# Editing a nanobody against a pectinesterase inhibitor domain-containing protein

The target was a pectinesterase inhibitor domain-containing protein from Pentapetalae.

Target sequence: MISIRLIRYNVTDTRCNVKILLKDKNLDPYVRRCLMDCFELYSDAITSIKLAMKSYNTKKFYDANIQISSIMDAATTCEDGFKEKDDVVSPLTKKNEITFQLSAVTLSVMNLIKNNV

Starting nanobody, numbered sequentially along the chain: QVKLEESGGGLVQAGGSLRLSCAASGRTSRIFLMGWFRQTPGKERELVAAIRWKDGSTHYADSVKGRFTISRDNAKSTVYLQMNSLKPEDTAVYYCAALRIASGGYYWGPGTQVTVSS

In silico complex, binder last:
Amino acid sequence: MISIRLIRYNVTDTRCNVKILLKDKNLDPYVRRCLMDCFELYSDAITSIKLAMKSYNTKKFYDANIQISSIMDAATTCEDGFKEKDDVVSPLTKKNEITFQLSAVTLSVMNLIKNNV
Amino acid sequence: QVKLEESGGGLVQAGGSLRLSCAASGRTSRIFLMGWFRQTPGKERELVAAIRWKDGSTHYADSVKGRFTISRDNAKSTVYLQMNSLKPEDTAVYYCAALRIASGGYYWGPGTQVTVSS
């Protein structure tokens, strides 16, 4: 499924961007903590999308659904961390939105496949 | 690490009920989902019921829909499985499972035996 491969690319790219942002030694301490949380979430998301691909290829569609749903929550958890403090702008809003949308589309497609089997 | 401890298994007559409990301890932050799997000898572990931690939405295997109910107590990091109208085919080891957000793998409890006699 192409959308699963797009998720893998996007979460890998997002983790890379977070690592680059963390190189700024002048980051606000709150922003740095949020970025460290996001780095952990997206590092784990790479593992989850690889397991989702394996589960999908072996027709374990509910297992794949769970892993992809968890990646969707990783994106919202990362974004929400920045929004808990007033006047903090997330540097990851667009990337988190893409992760969320790709995950939602993939879940919708997988639900159609489950019903046809 | 997340540590899971099940309780409430045992022997019960067909048509009877049992309630399983699973308490999570350790790194319980960012739990995405908790649930129950079951396994009979010679078969792979199968999902029975799951509950998403954030919104409480539930999923059930077709074989247990209408008979089993999963619920949670977020304050105690605990999930419950109410098992009604038990059948001999429900006999299995029931494993509690937890998945942290994007962790890739489940944390598993040691399992509790449920035996349903006719």

All structures and outcomes here were predictions from modelled interfaces, not measurements.

## Leu99Lys and Ile101His

The first mutant combined Leu99Lys and Ile101His in CDR3, and the modelled interaction got weaker. Originally, the binder's Leu99 grazed target Ile66 and Gln67, while its Ile101 rested against target Leu41, Asp73 and Ala74. The mutant could not be placed reliably, and either edit might have been responsible.

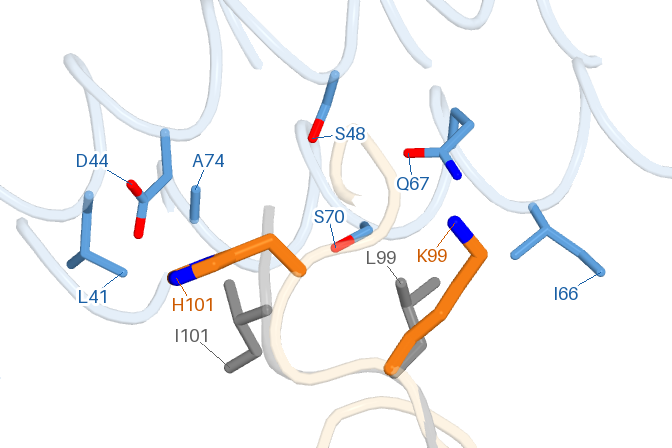
Leu99Lys and Ile101His overlaid on the earlier pose near target Leu41, Ile66, Gln67 and Ala74, with old side chains gray, new ones orange and target residues blue. Here and below, any dashes link polar atoms that lie close in one sampled model; the text follows the consensus of the predictions, so the two can differ.

## Ile101His

Made alone in the starting design, Ile101His was also predicted to be damaging. No dependable pose emerged, but a flat, polar imidazole was probably a poor substitute for a branched hydrocarbon against target Leu41 and Ala74.

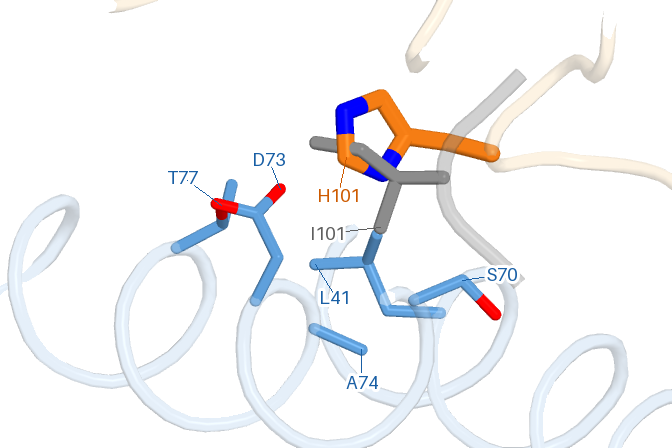
Ile101His with target Leu41, Asp73 and Ala74.

## Trp53Arg, Lys54Leu and Ile101His

Combining Trp53Arg and Lys54Leu in CDR2 with Ile101His weakened the modelled interaction, so the starting design remained the current lead. Binder Trp53 had made no consistent contact, and Lys54 had only brushed target Thr76 and Asp80. The new contacts were uncertain, and the histidine could have masked any contribution from CDR2.

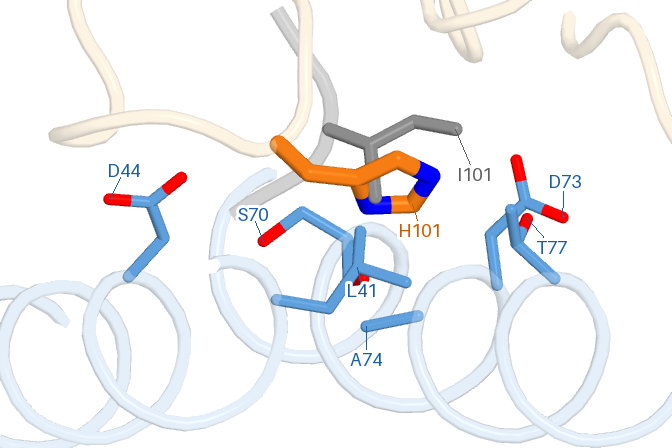
Ile101His in the triple mutant, near target Leu41, Asp44 and Ala74.

## Trp53Arg, Lys54Leu and Ala102Gly

With Trp53Arg and Lys54Leu joined by Ala102Gly in CDR3, the modelled interaction got stronger, and this mutant became the current lead. Binder Leu54 settled against target Met72 and Thr76, whose nonpolar groups suited a leucine, while Arg53 just reached target Asp73. Binder Ala102 had leaned on target Asp44 and Ala45 and made backbone hydrogen bonds to target Ser48 and Ser70; glycine kept only the bond to Ser48.

The nanobody also shifted. Its Arg30 gained a salt bridge to target Asp44, its Ile101 met that same aspartate, its Phe32 exchanged target Ser69 for Ile66, and its His59 left target Tyr62. Both the leucine packing and the shift may have helped, but no edit could take sole credit.

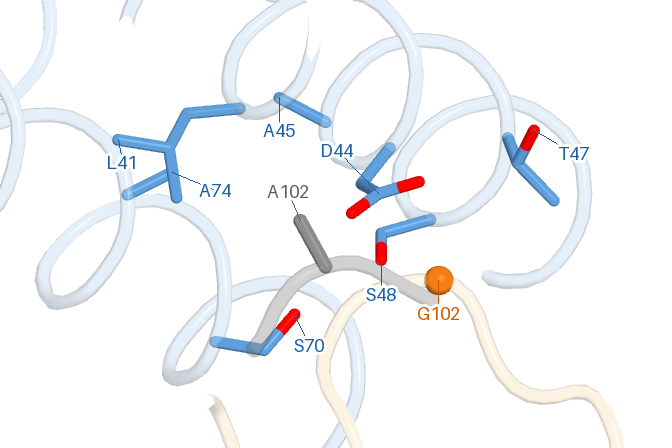
Ala102Gly beside target Asp44, Ala45, Ser48 and Ser70.

## Ile101His in the Gly102 background

In the current lead, Ile101His was predicted to be severely damaging. The isoleucine had been nestled among target Asp44, Ser70, Asp73 and Ala74, and histidine left the complex poorly defined. Even with polar neighbors, this spot appeared to need an aliphatic side chain of a particular shape.

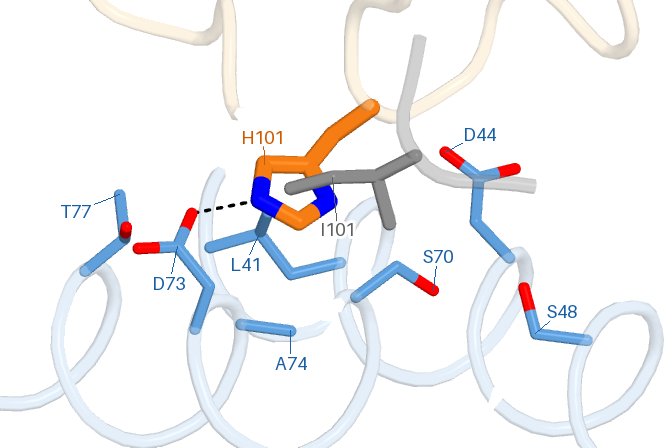
Ile101His among target Asp44, Ser70, Asp73 and Ala74.

## Phe32Val and Leu54Asp

The modelled interaction became much weaker with Phe32Val in CDR1 and Leu54Asp in CDR2. The phenylalanine had covered target Ile66, Ser70 and Asp73, and the leucine target Met72 and Thr76. The mutant's placement was unreliable, but valine probably lacked the ring's reach, and aspartate would have brought a negative charge to a partly nonpolar patch beside target Asp73.

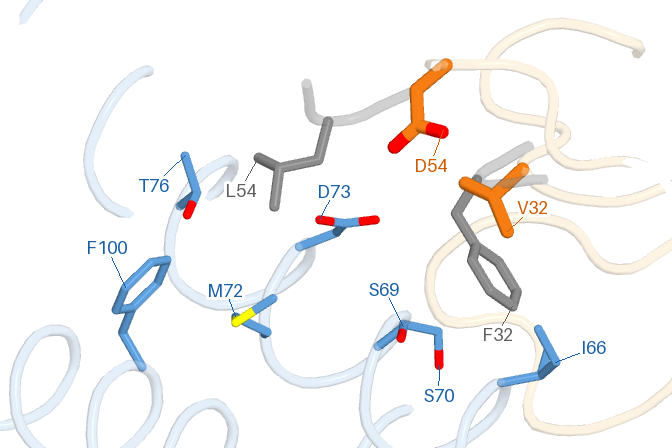
Phe32Val and Leu54Asp with target Ile66, Ser70, Met72, Asp73 and Thr76.

## Arg30Tyr and Leu54Glu

Arg30Tyr in CDR1, together with Leu54Glu, was predicted to be very damaging. Binder Arg30 had lain against target Leu41 and paired with target Asp44; neither replacement could be located with confidence. Both edits made the binder more negative opposite an acidic surface, a plausible reason for the loss.

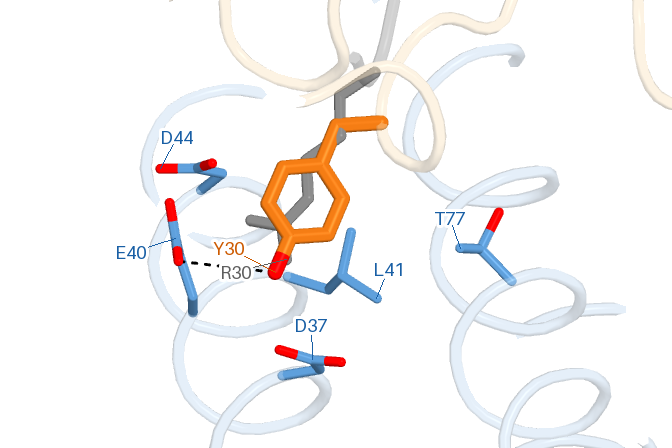
Arg30Tyr near target Asp37, Glu40, Leu41 and Asp44.

## Leu99Lys

On its own, Leu99Lys made the modelled interaction much stronger and was carried into the current lead. Where leucine had skimmed target Ile66, lysine packed against it, presumably through its methylene chain. Meanwhile, binder Arg30 lost its salt bridge to target Asp44. These contacts hardly explained so large a gain, though extra positive charge may have suited the acidic target face. In the first mutant, Ile101His or the different background may have hidden the benefit.

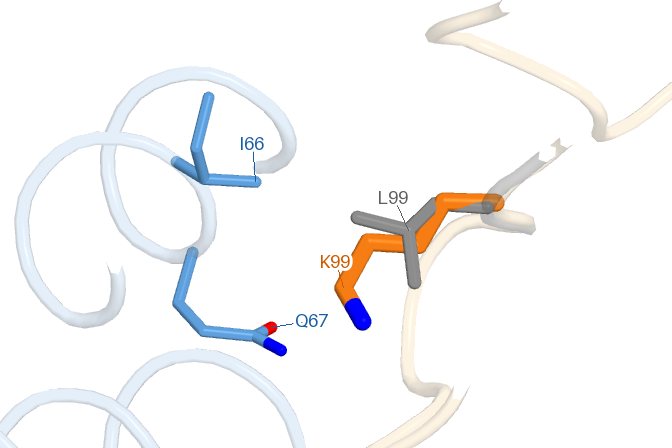
Leu99Lys beside target Ile66 and Gln67.

## Leu54Arg, Lys99Leu and Ile101Val

A far weaker modelled interaction followed from Leu54Arg, Lys99Leu and Ile101Val. In the current lead, Leu54 touched target Met72, Asp73 and Thr76, Lys99 lay on target Ile66, and Ile101 held its place by target Ala74. The mutant had no trustworthy pose. Undoing the favorable lysine probably contributed, but the three effects could not be separated.

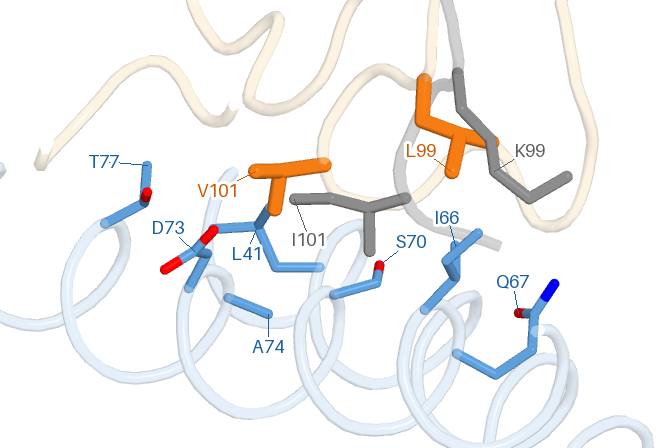
Ile101Val and Lys99Leu with target Ile66, Ser70, Asp73 and Ala74.

## Phe32Val and Ile101Arg

Pairing Phe32Val with Ile101Arg was predicted to be highly damaging. Both original side chains had pressed on target Ser70 and Asp73, and without them the binding geometry was unresolved. Arginine might seem attractive near aspartates, but its length and charge may have fitted badly where isoleucine sat, and the lost ring was an equally plausible cause.

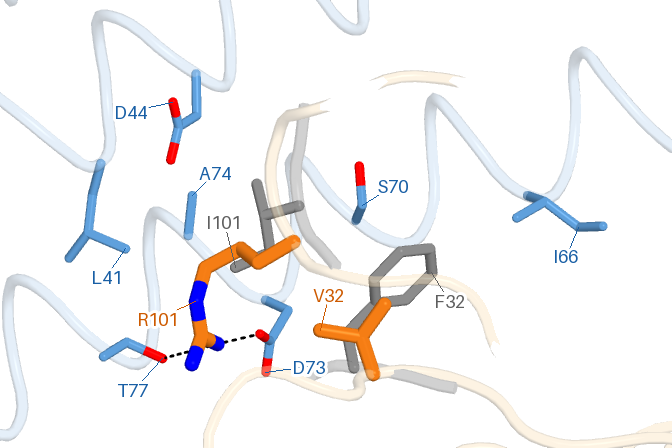
Phe32Val and Ile101Arg near target Asp44, Ile66, Ser70 and Asp73.

## Phe32Ser, Arg52Thr and Leu54Lys

Phe32Ser, Arg52Thr and Leu54Lys together sharply weakened the modelled interaction. Binder Arg52, in CDR2, had rested on target Ser69, along the helical stretch also covered by the binder's Phe32 and Leu54. No clear arrangement replaced those contacts. Shortening two side chains and charging the third likely removed too much packing.

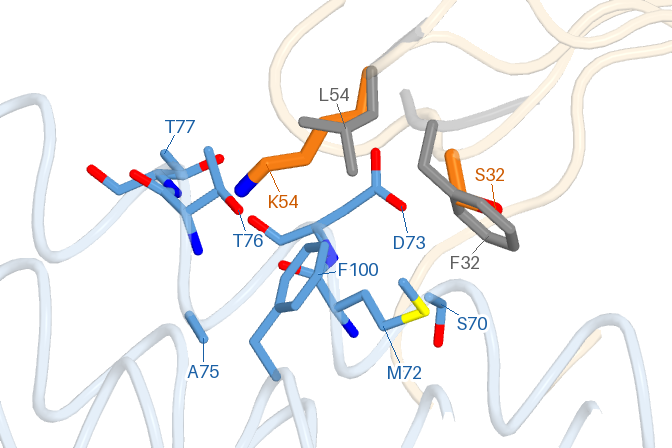
Phe32Ser and Leu54Lys overlaid on the earlier pose, with target Ser70, Met72, Asp73 and Thr76.

## Arg52Tyr and Lys99Tyr

The double edit Arg52Tyr and Lys99Tyr was predicted to be advantageous, and both tyrosines entered the current lead. Tyr52 preserved the contact with target Ser69, while Tyr99 stayed on target Ile66 and added a hydrogen bond to target Gln67. Binder Phe32 regained target Ser69, although Leu54 lost target Asp73, and target Asp44 lost both its salt bridge with binder Arg100 and its contact with binder Ile101.

Broad rings and the new hydrogen bond may have outweighed those losses. Neither edit was isolated, but positive charge was evidently not essential at these positions.

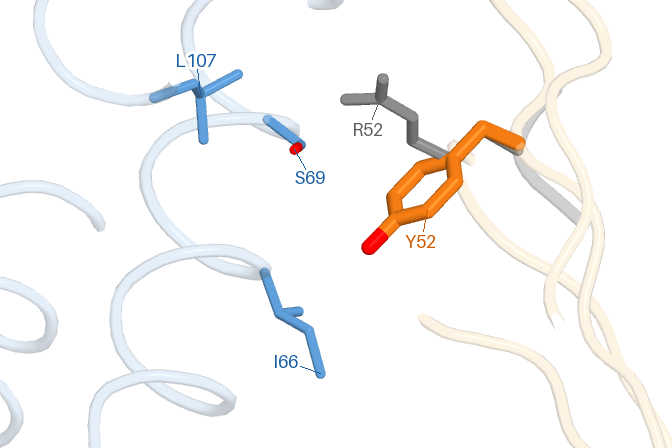
Arg52Tyr with target Ile66, Ser69 and Leu107.

## Ile101Val

Ile101Val left the modelled interaction much weaker. Isoleucine had contacted target Ser70, Asp73 and Ala74, whereas valine reached only Ser70. Both side chains are hydrophobic and beta-branched, and they differ by one carbon, so the result suggested that reach mattered here as well as chemistry.

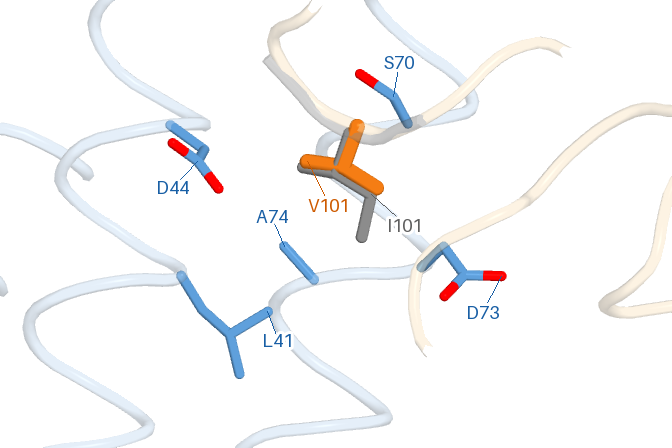
Ile101Val beside target Ser70, Asp73 and Ala74.

## Ile101Val and Tyr106His

Ile101Val plus a second CDR3 edit, Tyr106His, was predicted to be strongly damaging relative to the current lead. Binder Tyr106 had made only glancing contact with target Ile66, and the mutant's contacts could not be assigned. Valine alone had already caused a large loss, leaving the histidine's role unclear.

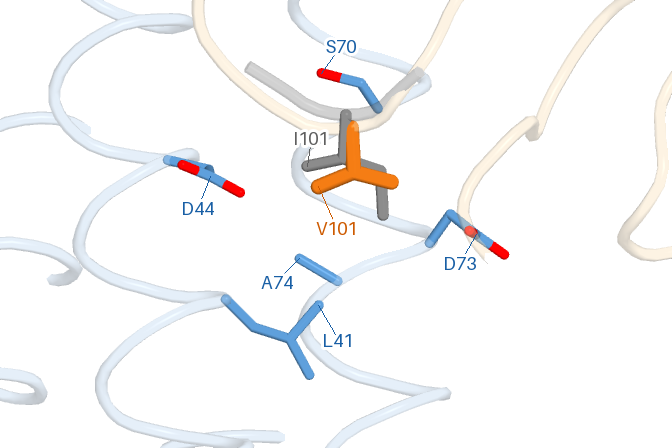
Ile101Val in the double mutant, near target Ser70, Asp73 and Ala74.

## Tyr106Met

With Tyr106Met alone, the modelled interaction weakened greatly. The tyrosine's light touch on target Ile66 did not account for this, and the mutant gave no reliable pose to inspect. The ring may have supported the shape of CDR3, though that remained conjecture.

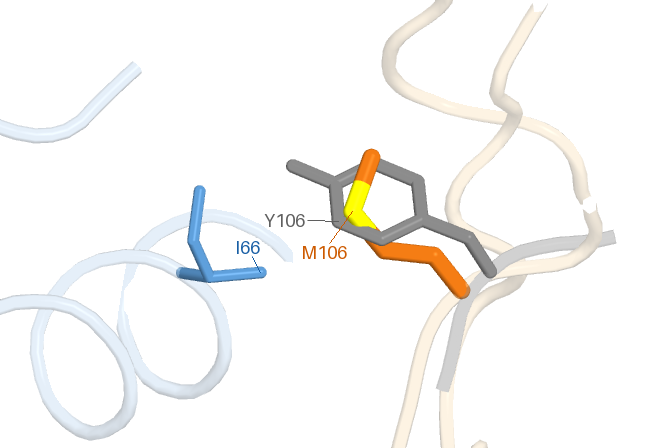
Tyr106Met next to target Ile66.

## Tyr52Leu

The prediction for Tyr52Leu was a much weaker interaction. Tyrosine had lain against target Ser69, while leucine left the docking uncertain. Arginine had also made that contact, suggesting a preference for a long side chain with a flat, hydrogen-bonding end.

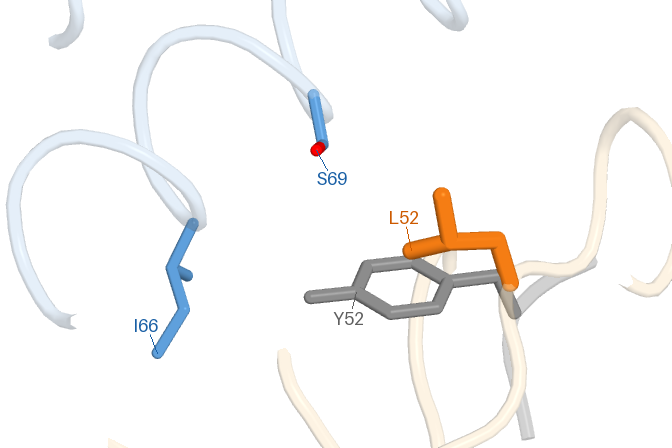
Tyr52Leu beside target Ile66 and Ser69.

## Ile101Trp and Gly104Ala

Enlarging two CDR3 residues through Ile101Trp and Gly104Ala was predicted to be severely damaging. The isoleucine had fitted against target Ser70, Asp73 and Ala74, and the glycine had just grazed target Leu51. No convincing pose was found. Tryptophan may have been too bulky, or alanine may have restricted the loop's backbone.

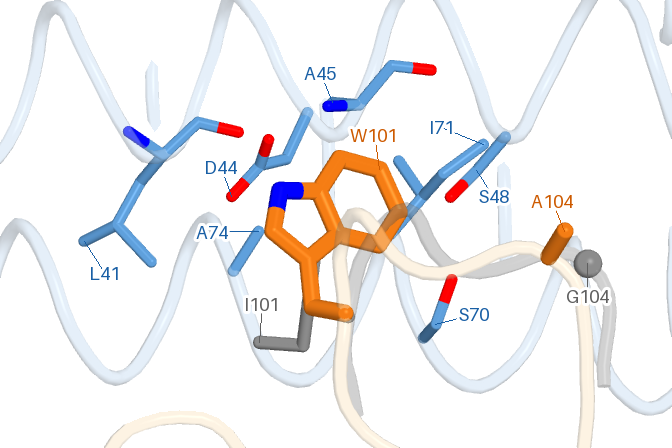
Ile101Trp and Gly104Ala overlaid on the earlier pose, near target Leu41, Ser48, Ser70 and Ala74.

## Arg52Tyr, Trp53Arg, Lys54Leu, Leu99Tyr and Ala102Gly together

The best design carried these five changes, with a confidently modelled interface and a predicted interaction far stronger than that of the starting nanobody.

Final sequence: QVKLEESGGGLVQAGGSLRLSCAASGRTSRIFLMGWFRQTPGKERELVAAIYRLDGSTHYADSVKGRFTISRDNAKSTVYLQMNSLKPEDTAVYYCAAYRIGSGGYYWGPGTQVTVSS

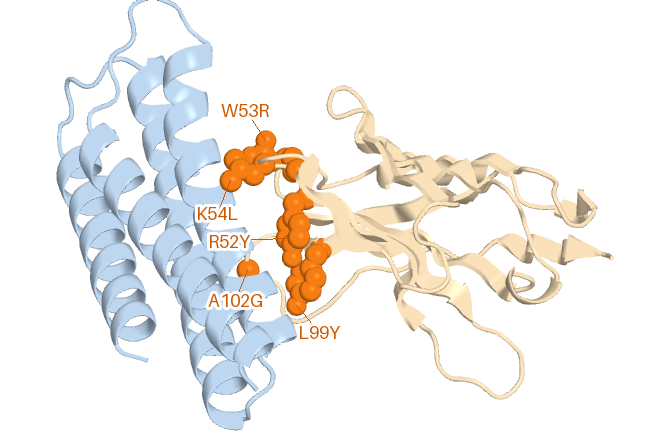
The final complex, with the target pale blue, the binder pale orange and side chains that differ from the start as orange spheres.

## What this target wanted from a binder

The predictions favored close packing along the target's helical surface from Ile66 to Thr77. Binder Ile101, against target Ser70, Asp73 and Ala74, was the clearest requirement: histidine and valine were each damaging alone, and mutants containing arginine or tryptophan there also lost ground.

Aromatic side chains were favored at binder Phe32, Tyr52 and Tyr99, which together with Leu33 covered target Ile66 and its neighbors. Binder position 54 appeared to suit a hydrophobic residue, with leucine meeting target Met72, Thr76 and Phe100. Every mutant that put a charge back there fared much worse, although always alongside other edits.

Around this core, the favored design matched target acids with arginines. Binder Arg27 and Arg30 paired with target Glu40, and binder Arg53 paired with target Asp73 while hydrogen-bonding to target Thr77. In CDR3, the Gly102 backbone bonded to target Ser48, and both Tyr99 and the Ser103 backbone bonded to target Gln67.

The predictions argued against resizing binder Ile101 or trading its Tyr52 for leucine or Tyr106 for methionine, however marginal the latter's contact looked. Less directly, they discouraged shrinking binder Phe32 and adding acidic residues opposite this already acidic face.